The target is a cytochrome c5 family protein from Spongiibacter, possibly a single domain of it.

Target sequence: MKIWPIPVGVMLLWCAPFVGAETGKSGEEVYQAICQACHASGVGNAPVMGDPVAWSSRAEAGMEALYDHAINGLSDKGVMPPMGMCMQCSEEEVKAAVDYILEQSR

Starting nanobody: QVQLQESGGGLVQAGGSLRLSCAVSGIDFDLAFMYWYRQAPGKQRELVAIIGPLDITNYADSAKGRFTISRDNTKNTVYLQMDNLKPEDTAVYYCNAYSSRGRYWGQGTQVTVSS

Computed backbone of the complex, before any changes:
């Protein structure tokens, strides 16, 4: 009596699908939804979008520092809360909002 | 010295209401971002609501429409009004401040919602 081995038909090279960001909100959309509450008028000493002096000096630390501060928060020169208070944003969406603010502040 | 002191927790029937308070000292409260978190038994702590300067707010989906965060800068106090409570809202609720002096936690207050 021969027992047939179970066929090992495994697709080894199909990795799990990367579930990309479902909505992929633009930097402008994220900014308008939450970031403008502080960055449009300078609440809490927030640097104002459209002020090239404020933003050029902060950009001197590099883009990775700006992204880190937006994602993880900054409290030593004013209070920037983690993720800018956005509870439904991805890190990539928050970075897109940083890019938008800098673009509008040249 | 920074202090966060929660109060207002307790036992309540489903459908009922509670108001949590968190009295804060030792930070610049007017410029602080105030948070409510909760942690149910055996679960990770989760963010419930945020209130920033000028009463800018945001809520977790589980809290929207039922919970209201507010602040009184004259009393250095943040509140969480919890309405239409459900058994799944049973947790220890923690106050948290994000301020120029750093991030600080309260000791928590127990909320128990009976079915």
């Amino acid at each position: 009596m021969k027992i047939w081995p179970i066929p090992v038909g495994v697709m080894l090279l199909w990795c799990a699908p990367f579930v990309g960001a479902e909505t992929g909100k633009s930097g402008e959309e994220v900014y308008q939804a939450i970031c403008q509450a502080c960055h449009a008028s300078g609440v809490g000493n927030a640097p104002v979008m459209g002020d090239p002096v404020a933003w050029s000096s902060r950009a001197e630390a590099g883009m990775e520092a700006l992204y880190d501060h937006a994602i993880n928060g900054l409290s030593d020169k004013g209070v920037m809360p983690p993720m800018g208070m956005c509870m439904q944003c991805s890190e990539e969406e928050v970075k897109a909002a940083v890019d938008y603010i800098l673009e509008q502040s040249r | 010295q920074v202090q966060l002191q929660e109060s207002g927790g307790g036992l309540v029937q489903a459908g009922g209401s509670l108001r949590l308070s968190c009295a804060v000292s030792g930070i610049d409260f007017d410029l602080a971002f105030m948070y409510w978190y909760r942690q149910a038994p055996g679960k990770q702590r989760e963010l419930v609501a945020i209130i920033g300067p000028l009463d800018i707010t945001n809520y977790a989906d589980s809290a929207k429409g039922r919970f209201t965060i507010s602040r009184d800068n004259t009393k250095n106090t943040v509140y969480l009004q919890m309405d239409n409570l459900k058994p799944e809202d049973t947790a220890v609720y923690y106050c948290n401040a994000y301020s120029s002096r750093g991030r600080y936690w309260g000791q928590g207050t127990q909320v128990t919602v009976s079915s």

The site is mostly loop. It takes in the target's Val43 and Gly44, a stretch from Gly73 to Pro82, and Met85 to Gln88, with helical Ala37 alongside. Numbering runs sequentially along each chain, not by an antibody scheme. The structures and binding effects here may be plausible, but all are computed and none measured. Each design is compared with the parent sequence, the best one up to that point.

## Design 1: position 59

Swapping Tyr59 to Phe in CDR2 leaves predicted affinity about the same. Tyr59 hydrogen-bonds through its backbone to target Gln88, whereas Phe only grazes target Met87 and Gln88. Neither that bond nor the hydroxyl seems to matter much, and the parent stays.

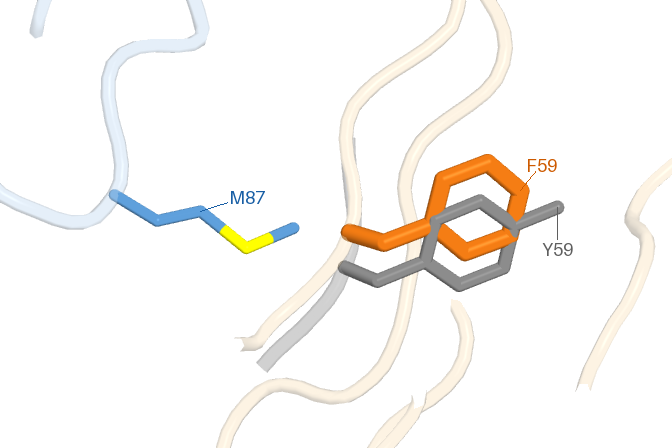
Tyr59 to Phe beside target Met87, with the old side chain gray, the new one orange and target residues blue, as in all close-ups. Dashes in these pictures mark polar contacts in a single prediction; a bond that most other predictions lack is treated as absent in the text.

## Design 2: position 58

With Asn58 to Tyr, also in CDR2, computed binding goes down. Asn hydrogen-bonds to the backbone of target Met85 and rests on Met87. Tyr keeps Met87 and packs against and bonds to target Gln88, but gives up the Met85 bond. That appears a poor trade, and Asn is kept.

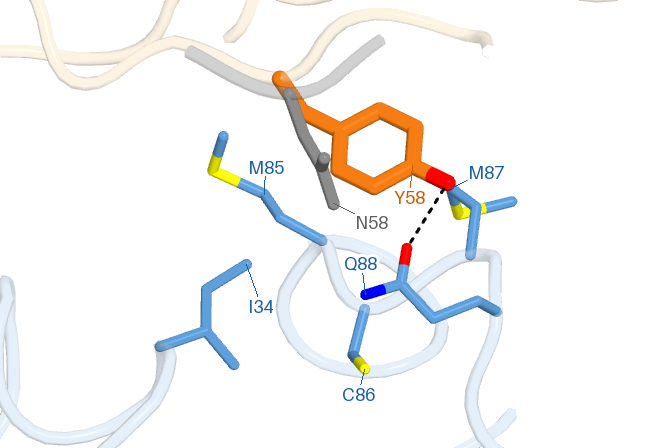
Asn58 to Tyr among target Met85, Met87 and Gln88.

## Design 3: positions 33, 58 and 98

Phe33 to Pro, Asn58 to Ser and Tyr98 to Val together make the nanobody far less likely to bind, by the model. No reliable pose emerges. In the parent, CDR1's Phe33 covers target Val79, Pro81 and Met85, while CDR3's Tyr98 spans target Gly73 to Ser75, Val79, Pro81 and Pro82 and bonds to the Leu74 backbone. Removing both rings and shortening Asn58 plausibly strips the interface, though the blame cannot be divided.

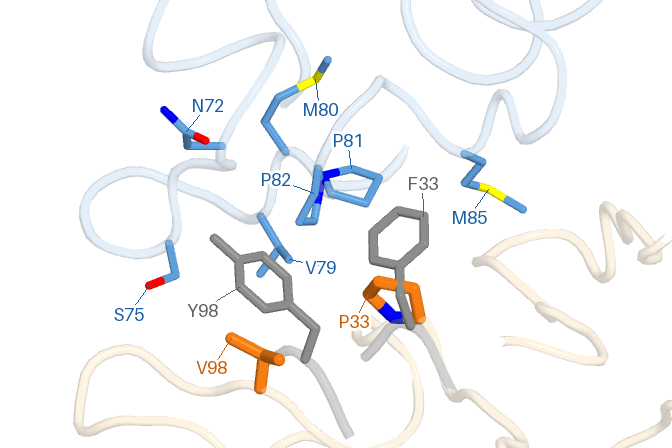
Tyr98 to Val and Phe33 to Pro, laid onto the parent's pose near target Val79, Pro81 and Met85.

## Design 4: positions 100 and 101

Ser100 to Arg and Arg101 to Gly, both in CDR3, increase predicted affinity. Ser100 only brushed the target, and Arg101 made no lasting contact. Now Arg100 lies against target Lys77 and Val79 and hydrogen-bonds to the Asp76 and Lys77 backbone, while Gly101 bonds backbone to backbone with target Ser75. Glycine's flexibility may permit that close approach, but either swap could supply the gain. Both enter the parent sequence.

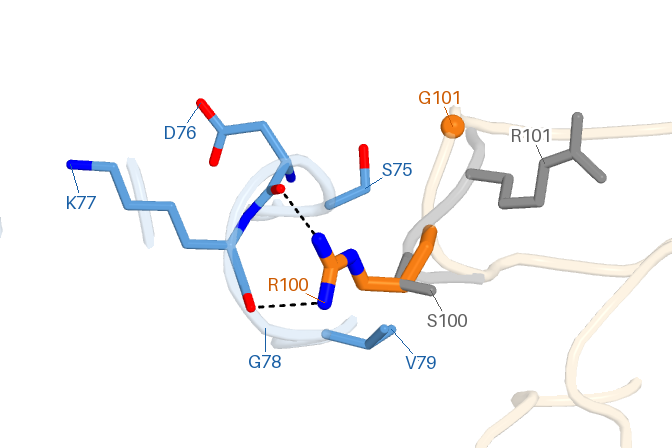
Ser100 to Arg and Arg101 to Gly along target Ser75 to Val79.

## Design 5: positions 35, 50 and 100

Computed binding goes down sharply with Tyr35 to Trp, Ile50 to Leu and Arg100 to Tyr. The complex cannot be placed with confidence, so only the old contacts guide us. CDR1's Tyr35 skims target Pro81 and Pro82, and CDR2's Ile50 sits on target Met85 and Met87. Crowding, altered branching or loss of the arginine's bonds could each contribute. None is kept.

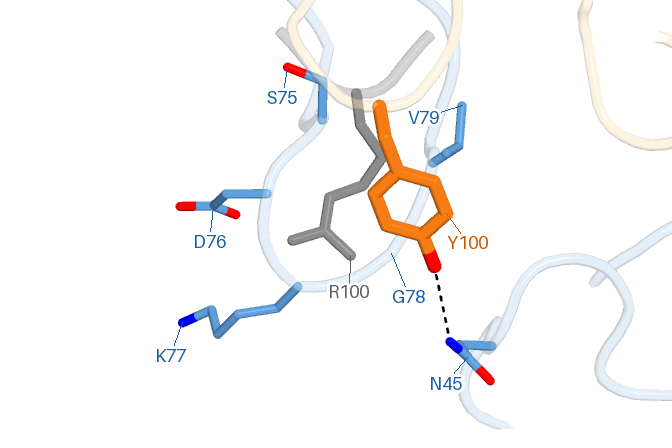
Arg100 to Tyr near target Asp76, Lys77 and Val79.

## Design 6: positions 50, 56 and 98

For Ile50 to Leu, Ile56 to Val and Tyr98 to Ile, predicted affinity decreases greatly. There is no trustworthy pose. CDR2's Ile56 normally meets target Ala37 and Met85. The isoleucine swaps are chemically mild, so I suspect the loss of Tyr98's ring and hydroxyl, but nothing isolates it. The parent stands.

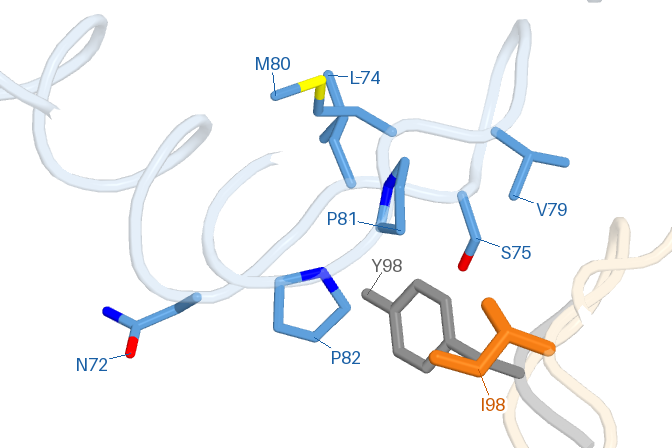
Tyr98 to Ile facing target Leu74, Ser75, Pro81 and Pro82.

## Design 7: position 54

Leu54 to Asp in CDR2 makes the design more likely to bind, by the model. Both residues lie against target Val43, which the binder's Ile56 now reaches too. Meanwhile Arg100 loses its bond to target Lys77 and its packing on Val79. The contacts do not clearly explain the gain, though a polar residue may suit this loop position. Asp54 is carried forward.

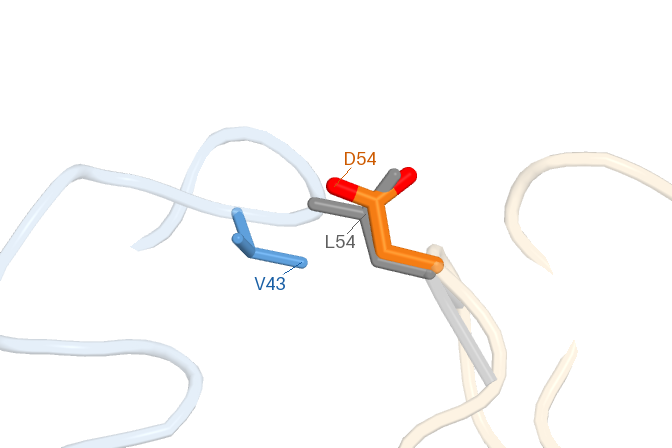
Leu54 to Asp next to target Val43.

## Design 8: position 58

Asn58 to His sends computed binding far down. The bond to the target's Met85 backbone disappears, His makes only glancing contact with target Ile34, Met85, Met87 and Gln88, and the binder's Ile56 leaves target Val43. As with Tyr, a ring seems unable to reproduce the small amide's bonding geometry. Asn stays.

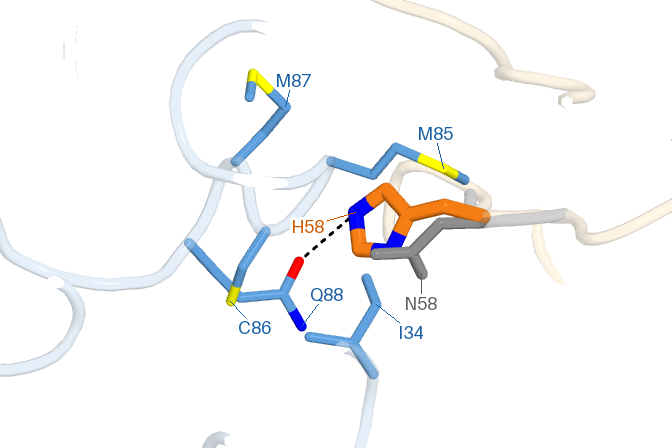
Asn58 to His near target Ile34, Met85, Met87 and Gln88.

## Design 9: positions 33 and 102

Pairing Phe33 to Val with Gly102 to Asp decreases predicted affinity steeply. No convincing complex forms. Val is probably too short to bridge target Val79, Pro81 and Met85, while Asp adds charge and restricts the CDR3 backbone where Gly102 just brushes target Ser75. Either could be responsible, and both are dropped.

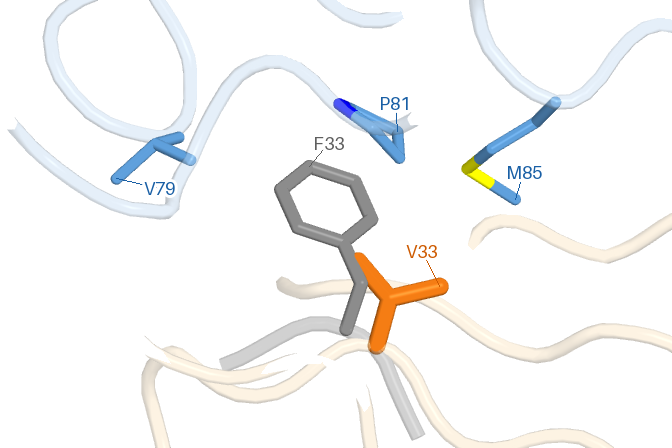
Phe33 to Val opposite target Val79, Pro81 and Met85.

## Design 10: positions 59 and 102

With Tyr59 to Trp and Gly102 to Asn, the design is much less likely to bind, by the model. Its pose is unresolved. Tyr59 bonds to target Gln88 only through its backbone, which makes replacing the flexible Gly102 the likelier cause, although the bulk of Trp cannot be excluded. The parent is unchanged.

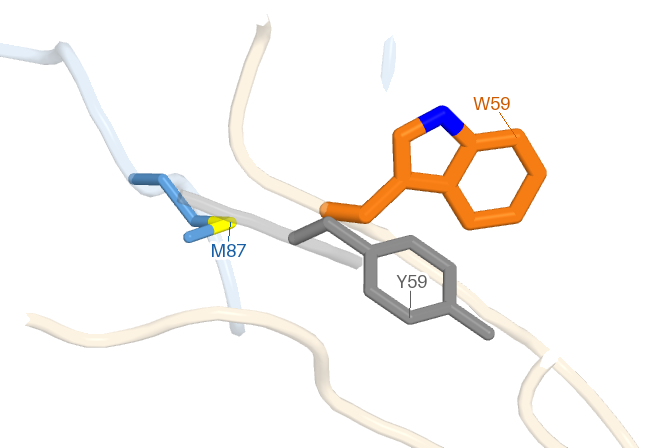
Tyr59 to Trp beside target Met87.

## Design 11: positions 98 and 99

Computed binding goes up with Tyr98 to Trp and Ser99 to Ala in CDR3. Trp gives up target Val79 but keeps the packing on Gly73, Leu74, Ser75, Pro81 and Pro82 and the Leu74 bond, and adds a bond to the target's Met80 backbone. An indole suits this patch, offering a broad face for prolines and an NH for a carbonyl. Ala99, like Ser, scarcely meets target Ser75 and Val79, so Trp is the probable contributor, though not tested alone. Both join the parent sequence.

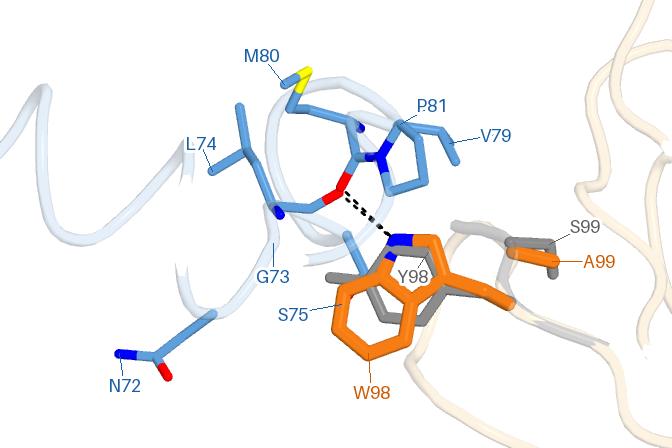
Tyr98 to Trp and Ser99 to Ala near target Leu74, Ser75, Met80 and Pro81.

## Design 12: positions 30, 56 and 98

Asp30 to Ser, Ile56 to Val and Trp98 to Leu bring a large decrease in predicted affinity. CDR1 position 30 has no stable contact either way. Val56 loses target Val43, and Leu98 reaches only target Val79 and Pro81, without the backbone bonds. The binder's Leu31 also leaves target Gly44, although Arg100 picks up target Lys77. The shrunken footprint at 98 looks the likeliest cause, and the parent stays.

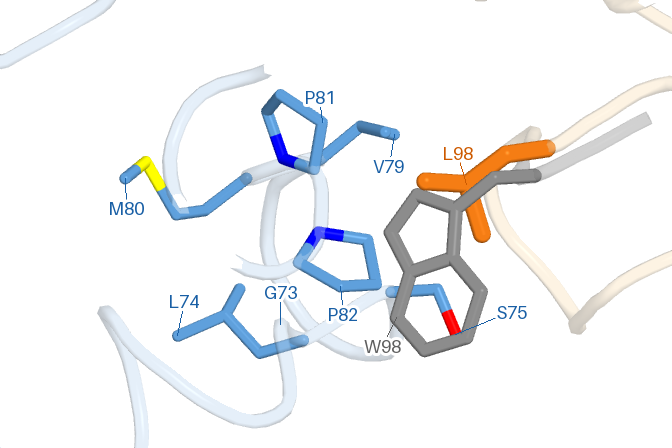
Trp98 to Leu against target Val79 and Pro81.

## Design 13: positions 33 and 101

When Phe33 to Leu accompanies Gly101 to Ser, computed binding goes down a long way. No dependable pose is found. Leu lacks Phe's flat face for target Val79, Pro81 and Met85, and a side chain at 101 may disturb the backbone pairing with target Ser75. The effects cannot be separated, and neither swap is retained.

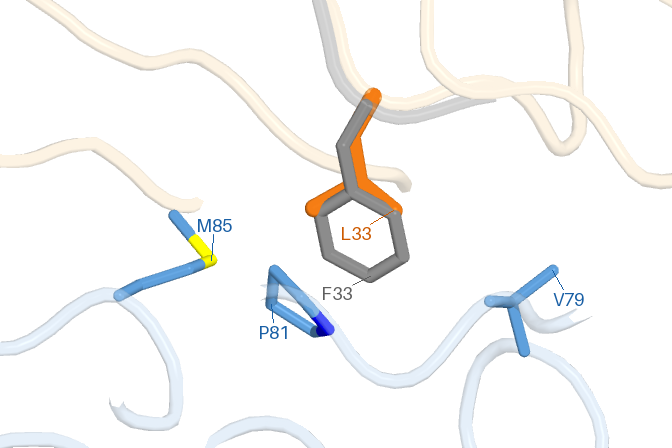
Phe33 to Leu by target Val79, Pro81 and Met85.

## Design 14: position 53

Pro53 to Thr in CDR2 decreases predicted affinity. Pro sits against target Gly44, whereas Thr merely skims target Val43. The binder's Leu31 and Ile56 also lose target Gly44 and Val43 respectively, and Arg100 regaining its bond to target Lys77 does not compensate. Proline's rigidity probably holds this edge of the interface in shape, and it stays.

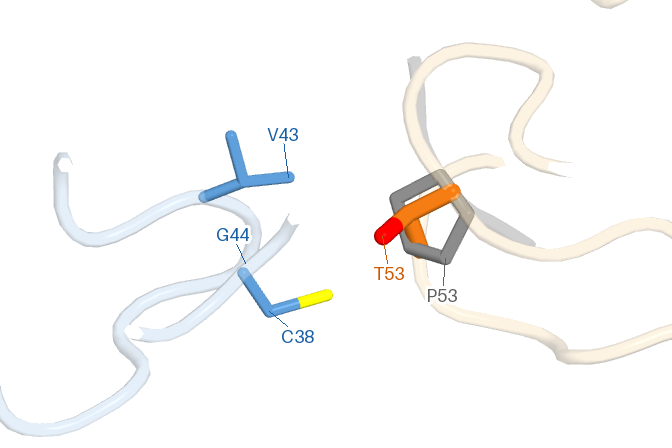
Pro53 to Thr near target Val43 and Gly44.

## Design 15: positions 54, 56 and 59

Asp54 to Gly, Ile56 to Pro and Tyr59 to Lys make the nanobody more likely to bind, by the model. Yet contacts thin out. Gly54 hardly reaches target Val43, Pro56 keeps target Ala37 and Met85 but loses Val43, and Lys59 lacks the bond to target Gln88. Gly and Pro might favor a suitable CDR2 turn, but that is conjecture. All three enter the parent sequence.

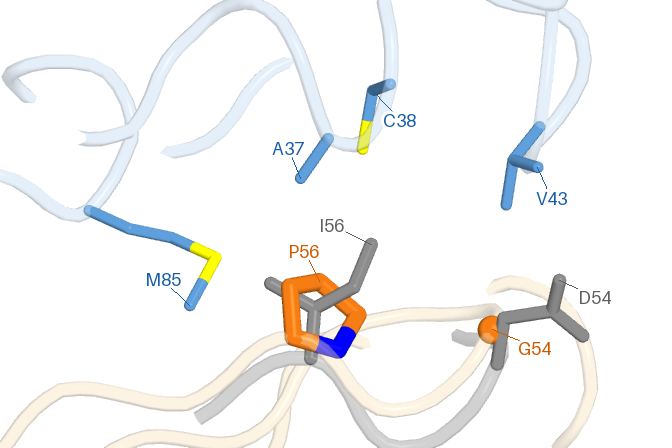
Ile56 to Pro and Asp54 to Gly near target Ala37, Val43 and Met85.

## Design 16: position 100

Computed binding is essentially unchanged by Arg100 to Lys. In this parent Arg only brushes target Ser75, Asp76 and Val79, and Lys does likewise. With little contact to lose, one long cation apparently serves as well as another. Arg remains.

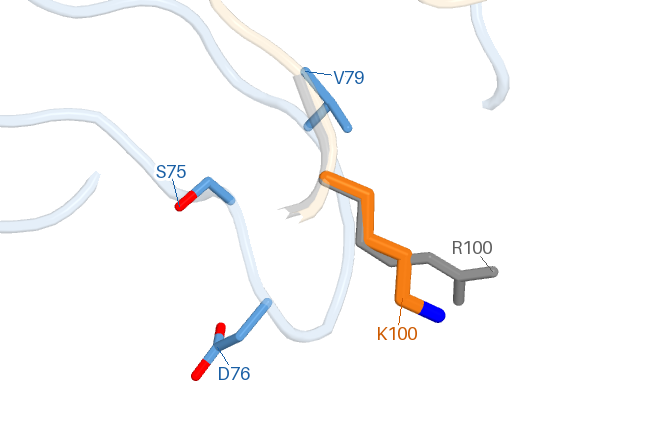
Arg100 to Lys beside target Ser75, Asp76 and Val79.

## Design 17: positions 52, 58 and 100

Predicted affinity decreases sharply with Gly52 to Asp, Asn58 to Tyr and Arg100 to Gln. The pose is too uncertain to read. CDR2's Gly52 lies just off target Met85, where a carboxylate would probably fit badly, and Tyr58 was already unfavorable alone. Position 100 has little contact to forfeit. The parent stands.

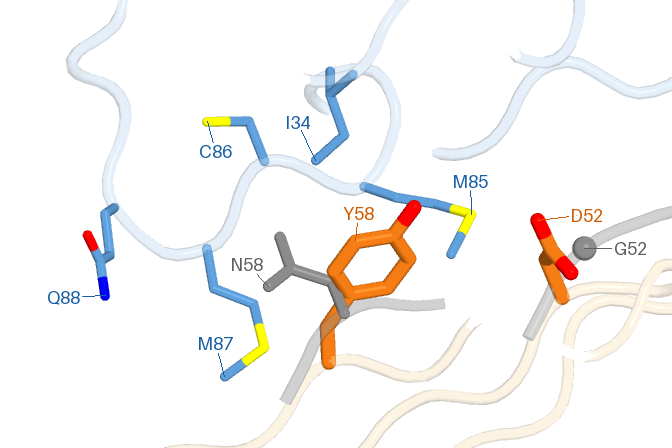
Asn58 to Tyr and Gly52 to Asp near target Met85, Met87 and Gln88.

## Design 18: position 102

Gly102 to Asn, on its own, makes the design far less likely to bind, by the model. Gly's light touch on target Ser75 vanishes, and the binder's Trp98 loses its packing on target Leu74 and Ser75 and its Leu74 bond. Glycine seems to allow the CDR3 shape that seats the aromatic ring, which would also fit designs 9 and 10. It is kept.

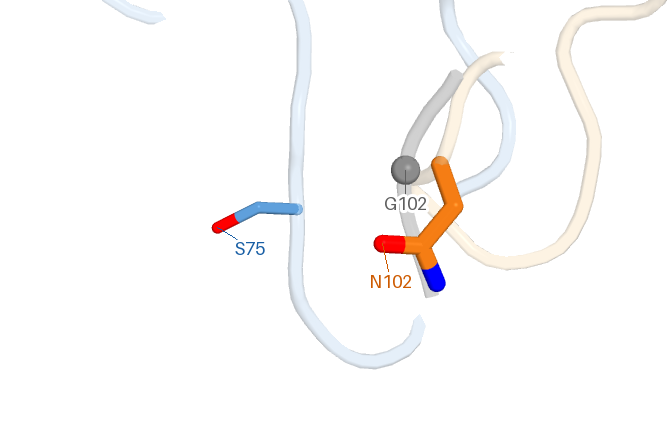
Gly102 to Asn near target Ser75.

## Design 19: positions 98 and 100

With Trp98 to Tyr and Arg100 to Asn, computed binding goes down. Tyr recovers target Val79 but lacks the bond to the Met80 backbone, while Asn100 stays as peripheral as Arg. This agrees with a preference for Trp, although the lost positive charge may contribute. Neither swap is adopted.

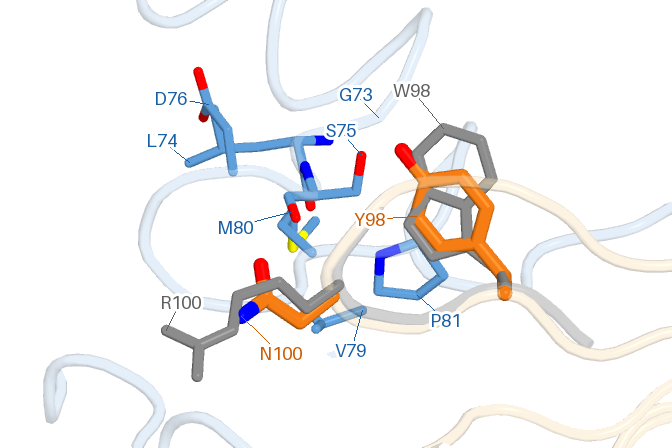
Trp98 to Tyr and Arg100 to Asn near target Leu74, Val79, Met80 and Pro81.

## What the target wants

The best overall is design 15, with a confidently modelled interface and predicted affinity far above the start. It carries Gly54, Pro56, Lys59, Trp98, Ala99, Arg100 and Gly101.

Final sequence: QVQLQESGGGLVQAGGSLRLSCAVSGIDFDLAFMYWYRQAPGKQRELVAIIGPGDPTNKADSAKGRFTISRDNTKNTVYLQMDNLKPEDTAVYYCNAWARGGRYWGQGTQVTVSS

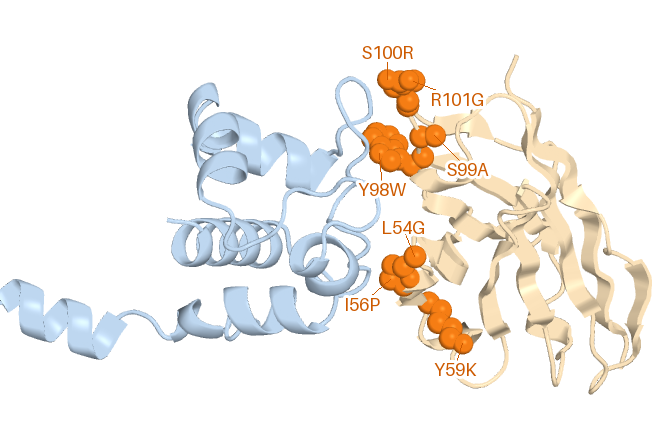
The final complex, with the target pale blue, the binder pale orange and side chains differing from the start as orange spheres.

The predictions favor a large, hydrogen-bonding aromatic at binder position 98, preferably Trp, lying against target Pro81 and Pro82 and bonding to the Leu74 and Met80 backbone. Nearby they favor glycine at 101, paired with target Ser75, and especially at 102, apparently for loop shape. Asn58 supplies a compact amide for the target's Met85 backbone.

The binder's remaining contacts are nonpolar: Phe33 on target Val79, Pro81 and Met85; Ile50 and framework Leu47 on target Met87, with Ile50 also on Met85; Pro56 on target Ala37 and Met85; and Leu31 and Pro53 on target Gly44. Positions 54 and 59 are more forgiving, and 100 accepts Arg or Lys.

The predictions argue against rings at 58, Thr at 53 and a side chain at 102. Aliphatic replacements at 33 or 98 also look best avoided, though that evidence comes only from combined swaps.